# Fitting an antibody to the strands and loops of an oxidoreductase

This site asks a binder to combine different kinds of chemistry. Nonpolar side chains need covering, exposed backbone needs hydrogen-bond partners, and nearby charges need either a counterpart or access to water. The target is an oxidoreductase from Coriobacteriia, and the binder is an antibody Fv.

Target sequence: MADQKYALLVDYTYFSGNHAAEIACKEELGLPLDQFGIKEVEVGPFRKAEGSDGDAWEWFYIPCPTSIFSEHWGTGGDKAGQRPLAVQVEESASMYYGTLEEMQAKMAEFDRPMVLFQL

Starting binder: VH: EVQLVQSGAEVKKPGDSLKISCKGSGYTFTDYFIGWVRQKPGKGLEWMGIIFIGYNMIRYSPSSLGQVSISVDKSISTAYLQWSSLKASDTAMYYCARLPAMNEEIGSPNHYDYWGQGTLVTVSS VL: QSVLTQPPSVSAAPGQKVTISCSGSNSNIRSNYVSWYQQLPETAPKLLIYEDNERPSGIPDRFSGSKSGTSATLGITGLQTGDEADYYCGTFIIRKLEFVFGTGTKVTVL

A model of the two together, with the target as the first chain:
Amino acid sequence: MADQKYALLVDYTYFSGNHAAEIACKEELGLPLDQFGIKEVEVGPFRKAEGSDGDAWEWFYIPCPTSIFSEHWGTGGDKAGQRPLAVQVEESASMYYGTLEEMQAKMAEFDRPMVLFQL
Amino acid sequence: EVQLVQSGAEVKKPGDSLKISCKGSGYTFTDYFIGWVRQKPGKGLEWMGIIFIGYNMIRYSPSSLGQVSISVDKSISTAYLQWSSLKASDTAMYYCARLPAMNEEIGSPNHYDYWGQGTLVTVSS
Amino acid sequence: QSVLTQPPSVSAAPGQKVTISCSGSNSNIRSNYVSWYQQLPETAPKLLIYEDNERPSGIPDRFSGSKSGTSATLGITGLQTGDEADYYCGTFIIRKLEFVFGTGTKVTVL
Repeated sequence: MADQKYALLVDYTYFSGNHAAEIACKEELGLPLDQFGIKEVEVGPFRKAEGSDGDAWEWFYIPCPTSIFSEHWGTGGDKAGQRPLAVQVEESASMYYGTLEEMQAKMAEFDRPMVLFQL
Repeated sequence: EVQLVQSGAEVKKPGDSLKISCKGSGYTFTDYFIGWVRQKPGKGLEWMGIIFIGYNMIRYSPSSLGQVSISVDKSISTAYLQWSSLKASDTAMYYCARLPAMNEEIGSPNHYDYWGQGTLVTVSS
Repeated sequence: QSVLTQPPSVSAAPGQKVTISCSGSNSNIRSNYVSWYQQLPETAPKLLIYEDNERPSGIPDRFSGSKSGTSATLGITGLQTGDEADYYCGTFIIRKLEFVFGTGTKVTVL
């Protein structure tokens, strides 16, 4: 129980950059305007090979947990094991929270591009 | 001079834990990502995962997911590969290598430009 | 397709040319840059070619890379005994944030 590890699992291809997860986490924790529990970060741009279809560059908006998020939802946090509001608002099956084992199993279940954040 | 210096060779038994390291020097550590690459005896290179250091994100290969942990300590410019319980099948040479992070001056993470010298891990009963 | 297939081995006499193919798919090689690595016996791999056909400083121009559709090719001209090594193609698949290596090719100098 006290040594339980937790993770945030993100399918980053479905995020639009609307900042809903950032705002939800700020509201849940009562954070000031300049602090974030989750920060949506533009990852990229990545240059595609010559002759690729569409734009020459690709990038993703990825909701990244900060140390503030990890303090609350990580091992020993006051919200450990409780579903974050940010995960609830991203119910397009793009963000998951749980134990490290559960999130690793979830990631293995999908044939989708996902990143794992160990909290 | 850019260097990736890995920790020394390890001889372990099945069930042992292990943490090996890869220290970068001669460059701005957070301007690059670190990948881990495994090479089993007599076999080819196998990508294990990438840590996107500036984003604190990790991408694992299917064979590595749940089997190892990748981490970084930015304060000492060091990446780690860690097992909680080694198996005989983990016997391999382990390389770290860096990829350029996404910016116009450095390039894109399309290739490994510098490699560590490798850490030989031998797991035998 | 997440597999990059290379011939297991090629061989030629000193001074000759060898080519090494790397076969992939639309989702890896066609859309993403290819890189090539040389691994001399008992050493770490070394970058040989990046961005399909670019040579890093210090790599002689007898090493060349090319790409057509879903296949990439490494060419080595003026083959030398010091070129006897394993060669790997690789690509970073942007969409997946994953790297994949080819199956590897052993070059033997006869």

All structures and outcomes here come from computational prediction, and none has been measured. Heavy-chain and light-chain residues carry the prefixes H: and L:, while target residues have none. Numbering runs sequentially along each chain and follows no antibody scheme. Each design is compared with the parent, meaning the best design so far.

At the start, CDR-H2 lies against target strands bearing V43, I62, V115 and F117. CDR-H3 and CDR-L3 meet at F46, and CDR-L1 covers R47 to A49.

## The nonpolar face around V43

Problem: What follows from Y to F at position L:33 together with L to F at position L:97?

Solution: The pair is predicted to be advantageous, and this design becomes the parent. In CDR-L1, L:F33 lies against R47, K48 and A49 just as tyrosine does, so these contacts need no hydroxyl. In CDR-L3, L:L97 touches Y12, F46 and F60, and the larger ring extends that reach to V43, I62 and V115. H:F52 also gains V43, and H:I58 gains Q118. Fuller nonpolar coverage may help, but neither substitution can be credited alone.

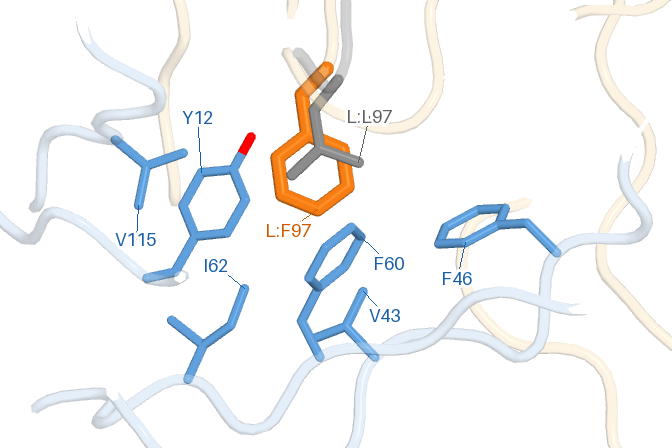
L to F at position L:97, with the old side chain gray, the new one orange, and target Y12, V43, F46, F60, I62 and V115 blue. Each close-up shows one of several predicted models, with close polar atoms joined by dashes; the text goes by what most predictions agree on, which may be fewer bonds.

Problem: How does F to Y at position H:52 fare?

Solution: This substitution is predicted to be advantageous and is carried forward. The CDR-H2 ring rests on V43 before and after. Its added hydroxyl finds no evident target partner, so the contacts leave the gain unexplained.

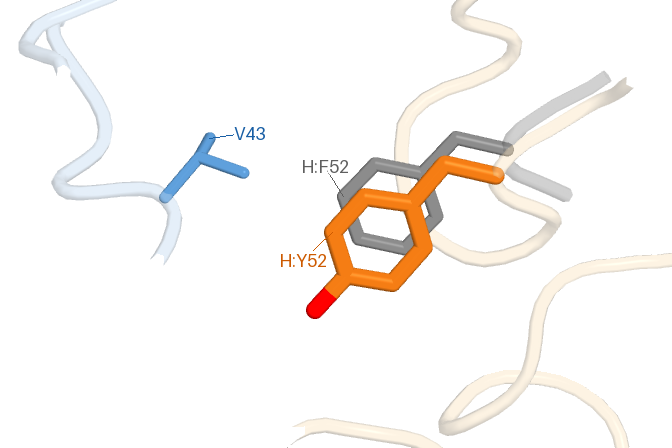
F to Y at position H:52 beside target V43.

## The light-chain loops and CDR-H2

Problem: What is the effect of N to T at position H:56 with S to D at position L:31?

Solution: The design is predicted to be damaging, so the parent stands. L:S31 forms a backbone hydrogen bond with A49, whereas aspartate rests against S52, and L:R30 gains a salt bridge to D53. H:56 only skims the target's C-terminal strand with either side chain. Nearby, however, H:I58, H:Y60 and H:I70 all lose their hold on Q118. That loosening may be the cost, though its cause cannot be assigned to either substitution.

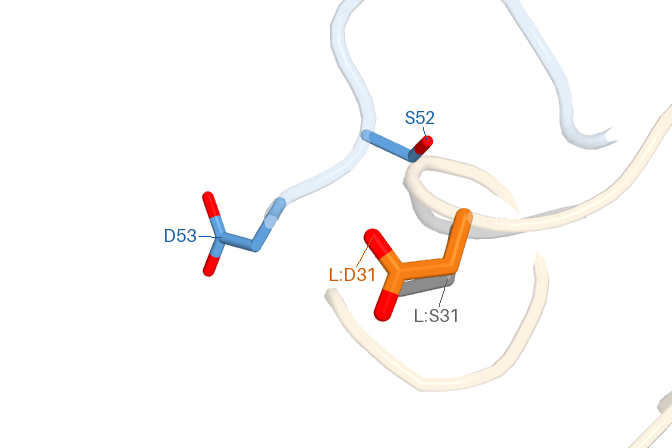
S to D at position L:31 near target S52 and D53.

Problem: Consider S to K at position L:31, R to L at position L:95 and K to L at position L:96. What results?

Solution: A damaging effect is predicted, and none is kept. In CDR-L3, L:R95 loses its salt bridge to E58 and its backbone hydrogen bond to Y12, while L:K96 loses its salt bridge to D111. L:L95 settles on F60, but leucine cannot balance an acid. L:K31 gives up the A49 bond, and H:Y60 leaves L116 and Q118. The combined loss of polar contacts plausibly outweighs the new packing.

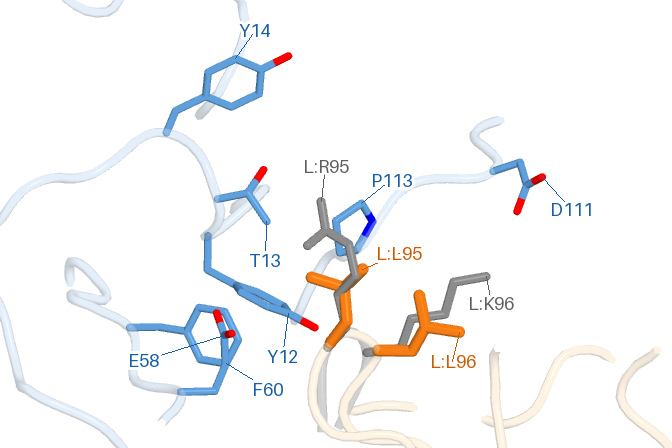
R to L at position L:95 and K to L at position L:96, with target residues including Y12, E58, F60 and D111.

Problem: How does CDR-L1 respond to R to W at position L:30, S to G at position L:31 and N to Y at position L:32?

Solution: The set is predicted to be tolerated, making no real difference, and the parent remains. L:R30 and L:N32 only graze the target, whereas L:W30 lies against R47 and G51 and L:Y32 reaches F46. Meanwhile, L:G31 lacks serine's backbone bond to A49. Gains and losses may cancel, or this edge may simply contribute little.

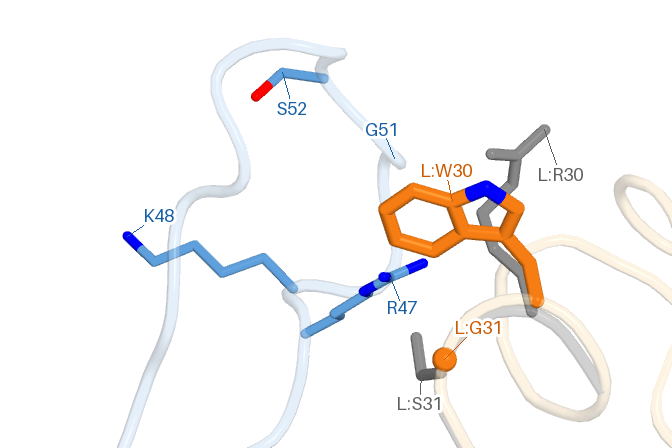
R to W at position L:30 and S to G at position L:31 near target R47, K48, G51 and S52, with the old binder laid onto the new pose.

Problem: What comes of M to G at position H:102, R to K at position L:30 and S to D at position L:31?

Solution: These substitutions are predicted to be tolerated, with no net change, and are not adopted. Removing the CDR-H3 methionine sacrifices its packing on G44 and P45. L:K30 stays as peripheral as arginine, and this time L:D31 preserves the A49 backbone bond. Aspartate here is therefore not always harmful, and the methionine appears dispensable.

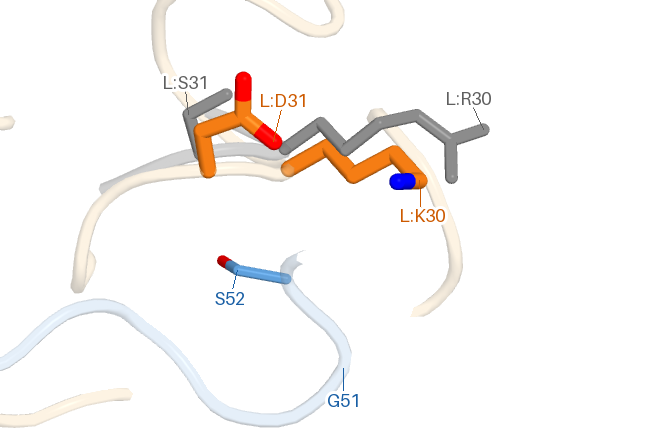
S to D at position L:31 and R to K at position L:30 near target G51 and S52.

Problem: What happens with Y to L at position H:55, N to Y at position H:56 and R to Y at position L:95?

Solution: Together they are predicted to be severely damaging and are discarded. H:Y55 covers V41 and C64, while leucine covers C64 and F117. H:Y56 gains packing and a backbone bond at Q118, but H:I58 loses that residue, H:Y52 leaves V43 and H:M57 leaves I62. L:Y95 touches F60 and replaces the E58 salt bridge with a neutral hydrogen bond, losing the Y12 bond too. Disturbed CDR-H2 packing and the missing charge could both contribute.

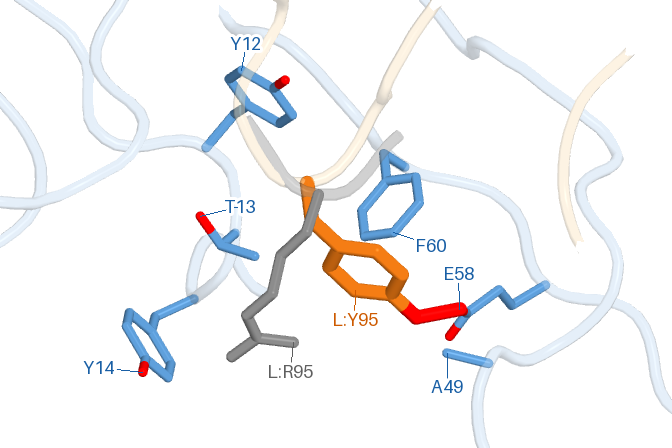
R to Y at position L:95, with target residues including Y12, E58 and F60.

## CDR-H3 and the flanking contacts

Problem: Does N to K at position H:110 change anything?

Solution: It is predicted to be tolerated, leaving the design level with the parent, which is retained. The CDR-H3 asparagine only brushes R47, while lysine lies against F46. Its methylene chain suits an aromatic surface, but the added contact brings no evident benefit.

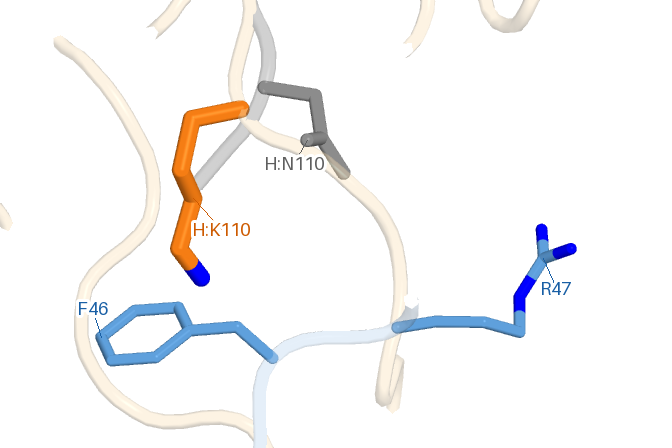
N to K at position H:110 beside target F46 and R47.

Problem: How does the binder fare with R to Y at position H:59, N to M at position L:32 and I to H at position L:94?

Solution: The combination is predicted to be severely damaging, and the parent is unchanged. In CDR-H2, H:R59 lies against M107 and donates hydrogen bonds to the backbone of R112 and M114. Tyrosine makes none of these contacts and rests on V115, and the binder's hold on Q118 by H:I58, H:Y60 and H:I70 goes too. L:M32 gains K48, while L:H94 gains K48 and a hydrogen bond to E58 but leaves F60. Losing the arginine is a plausible cause, though it is not isolated.

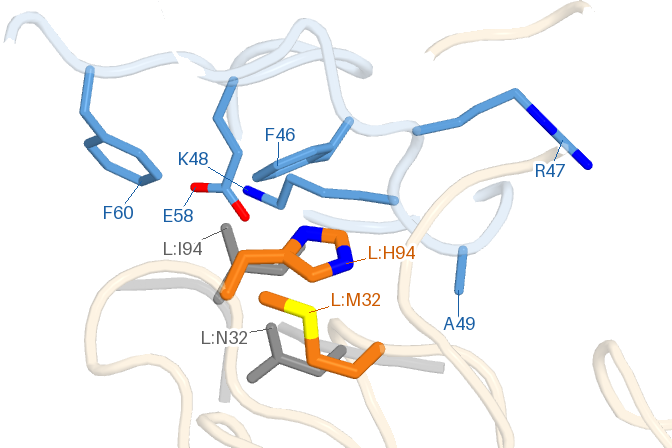
I to H at position L:94 and N to M at position L:32, with target residues including F46, K48, E58 and F60.

Problem: What follows from M to G at position H:102, G to P at position H:107 and R to K at position L:95?

Solution: This design is predicted to be advantageous and becomes the parent, with all three substitutions. H:G107 has no stable target contact, whereas proline nestles against P45, R47 and W57. Its neighbor H:S108 gains a backbone bond to P45 and joins H:F33 on F46, which H:P109 leaves. H:G102 again gives up methionine's packing, and L:K95 preserves the Y12 bond and E58 salt bridge. Proline may steady CDR-H3 in a shape that fits the target loop, but the credit belongs to the set.

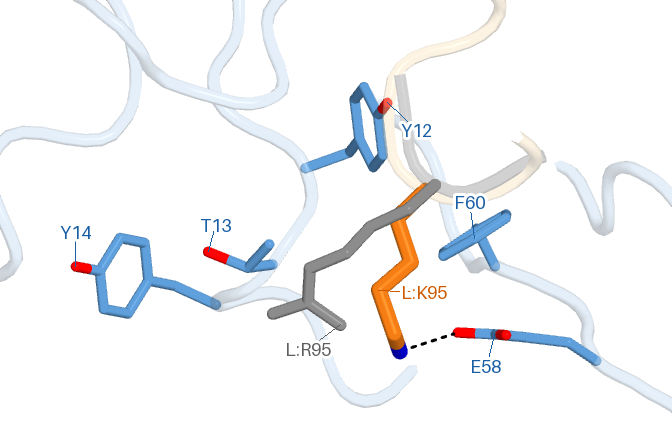
R to K at position L:95, with target residues including Y12, E58 and F60.

Problem: What does N to Y at position H:103 do?

Solution: The substitution is predicted to be tolerated, with no appreciable effect, and is not carried forward. Asparagine skims G44 and P45, and tyrosine makes no lasting target contact, while H:N110 slips off F46. This CDR-H3 position seems too peripheral to make use of a ring.

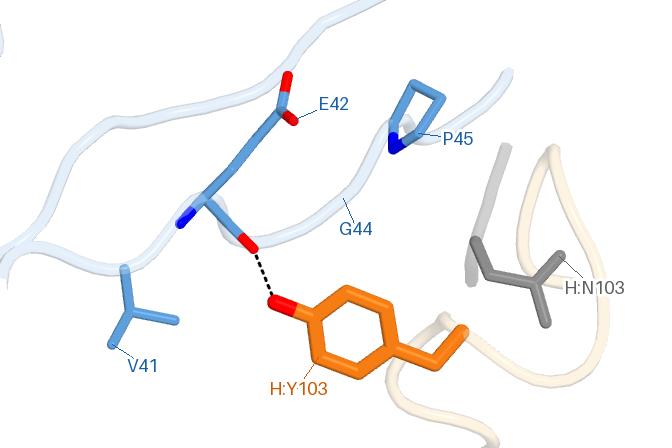
N to Y at position H:103 near target V41, E42, G44 and P45.

Problem: What results from R to L at position H:59 with N to F at position H:110?

Solution: The prediction is severely damaging, so neither is kept. H:L59 reaches V115, but its side chain cannot hydrogen-bond to the backbone of R112 or M114. H:I58 and H:Y60 again lose Q118. H:F110 stays on F46 but lacks the bond that the parent's asparagine now makes to the R47 backbone. The recurring losses suggest that arginine helps hold CDR-H2 in place.

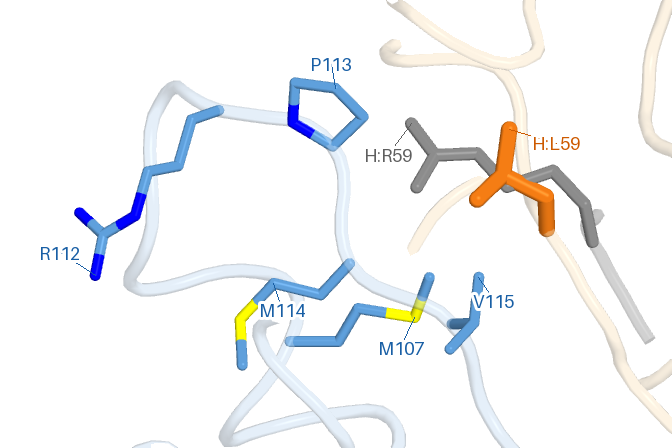
R to L at position H:59 beside target M107 and R112 to V115.

Problem: And what of N to Q at position H:110?

Solution: Glutamine is predicted to be tolerated, neither better nor worse, so asparagine stays. The longer amide preserves both the F46 packing and the bond to the R47 backbone, which probably explains the tie.

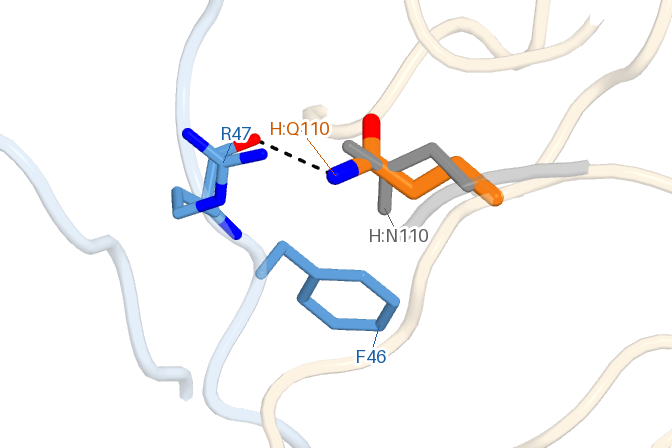
N to Q at position H:110 beside target F46 and R47.

Problem: How do R to Q at position H:59, S to P at position H:108 and R to N at position L:30 fare together?

Solution: They are predicted to be damaging and are set aside. H:Q59 retains the M114 backbone bond but loses R112 and M107, and H:I58 and H:Y60 leave Q118. H:P108 touches R47 but forfeits serine's F46 packing and its backbone bonds with P45 and R47, consistent with proline lacking an amide hydrogen. L:N30 remains marginal. Glutamine may partly stand in for arginine, since the harm is milder than in the tyrosine and leucine designs, but the accompanying substitutions differ.

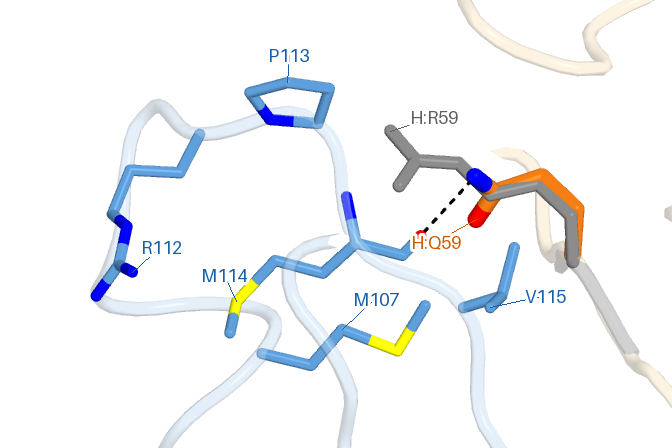
R to Q at position H:59 beside target M107 and R112 to V115.

## CDR-L3 and the aromatic patch

Problem: What happens on reverting F to L at position L:97?

Solution: The reversion is predicted to be tolerated, essentially matching the parent, which keeps phenylalanine. Leucine holds Y12 and F46 but loses V43, F60, I62 and V115, while H:M57 gains V43. That may compensate. Either way, the ring's wider reach is unnecessary in this background, which cautions against crediting it for the first design's gain.

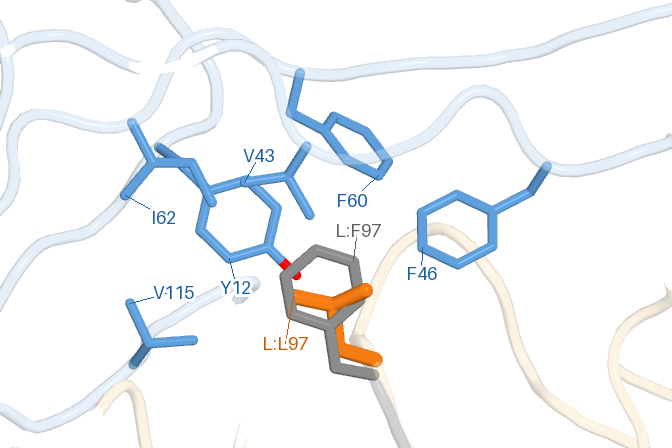
F to L at position L:97 among target Y12, V43, F46, F60, I62 and V115.

Problem: What is the outcome of R to L at position H:59 with F to A at position L:97?

Solution: This pair is predicted to be severely damaging and is not adopted. Alanine retains only F60 from the ring's contacts, and H:L59 again trades arginine's contacts for V115. CDR-H2 rearranges, with H:I58 losing its backbone bond to L116. Alanine may leave a cavity, but the other design with H:L59 also fares very poorly, so alanine's share is unknown.

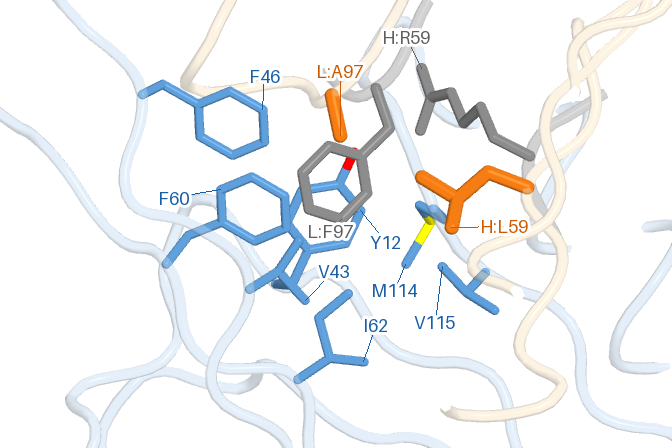
F to A at position L:97 and R to L at position H:59, with target residues including Y12, F46, F60, M114 and V115.

Problem: How does I to P at position L:94 fare?

Solution: Proline is predicted to be tolerated, with no clear shift, and the parent stands. It keeps isoleucine's packing on F46 and F60 but leaves K48 and E58. L:K95 exchanges its E58 salt bridge for packing on F60 and P113, and L:E98 approaches the similarly charged D111. Covering the aromatic rings may be enough here, and the salt bridge appears replaceable.

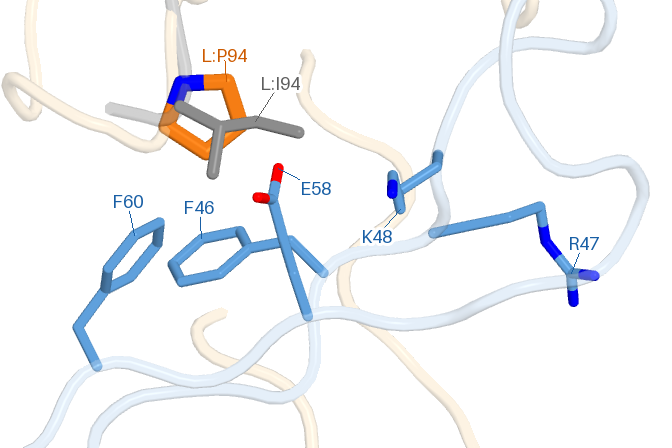
I to P at position L:94 among target F46, R47, K48, E58 and F60.

## The assembled interface

The best design carries H:Y52, H:G102, H:P107, L:F33, L:K95 and L:F97. It is predicted to be strongly advantageous relative to the start, with a confidently modelled interface.

Final binder: VH: EVQLVQSGAEVKKPGDSLKISCKGSGYTFTDYFIGWVRQKPGKGLEWMGIIYIGYNMIRYSPSSLGQVSISVDKSISTAYLQWSSLKASDTAMYYCARLPAGNEEIPSPNHYDYWGQGTLVTVSS VL: QSVLTQPPSVSAAPGQKVTISCSGSNSNIRSNFVSWYQQLPETAPKLLIYEDNERPSGIPDRFSGSKSGTSATLGITGLQTGDEADYYCGTFIIKKFEFVFGTGTKVTVL

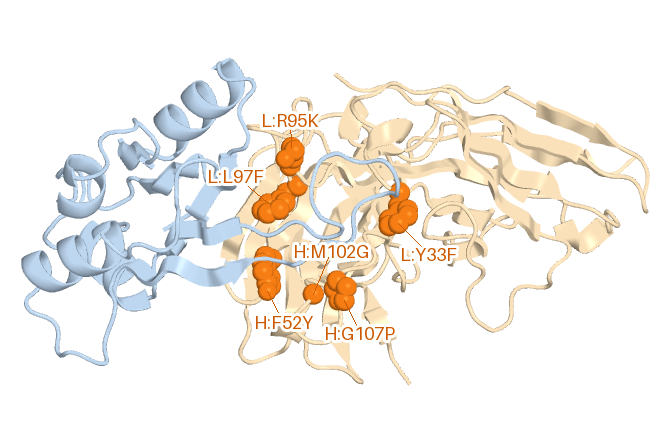
The final complex, with the target pale blue, the binder pale orange and side chains that differ from the start as orange spheres.

## What this target wants

Along the C-terminal strand, the predictions favor arginine at H:59 to bond with the backbone of R112 and M114, and H:I58 and H:Y60 seated against L116 and Q118. Every damaging design loses a contact with L116 or Q118. Every design replacing H:R59 is damaging, although none replaces it alone.

Over the nonpolar face, they favor tyrosine at H:52, with H:Y55 and H:M57 packed alongside, phenylalanine or leucine at L:97, and isoleucine or proline at L:94. Against P45 to R47, they favor the CDR-H3 containing H:G102 and H:P107, with H:S108 supplying backbone bonds and asparagine or glutamine at H:110. Basic side chains at L:95 and L:96 suit E58 and D111, though the E58 salt bridge is not essential.

The predictions argue against trading backbone hydrogen bonds for bulk at H:59, unseating CDR-H2, or removing both of those CDR-L3 charges together. They show no reward for adding aromatic rings at L:30, L:32 or H:103.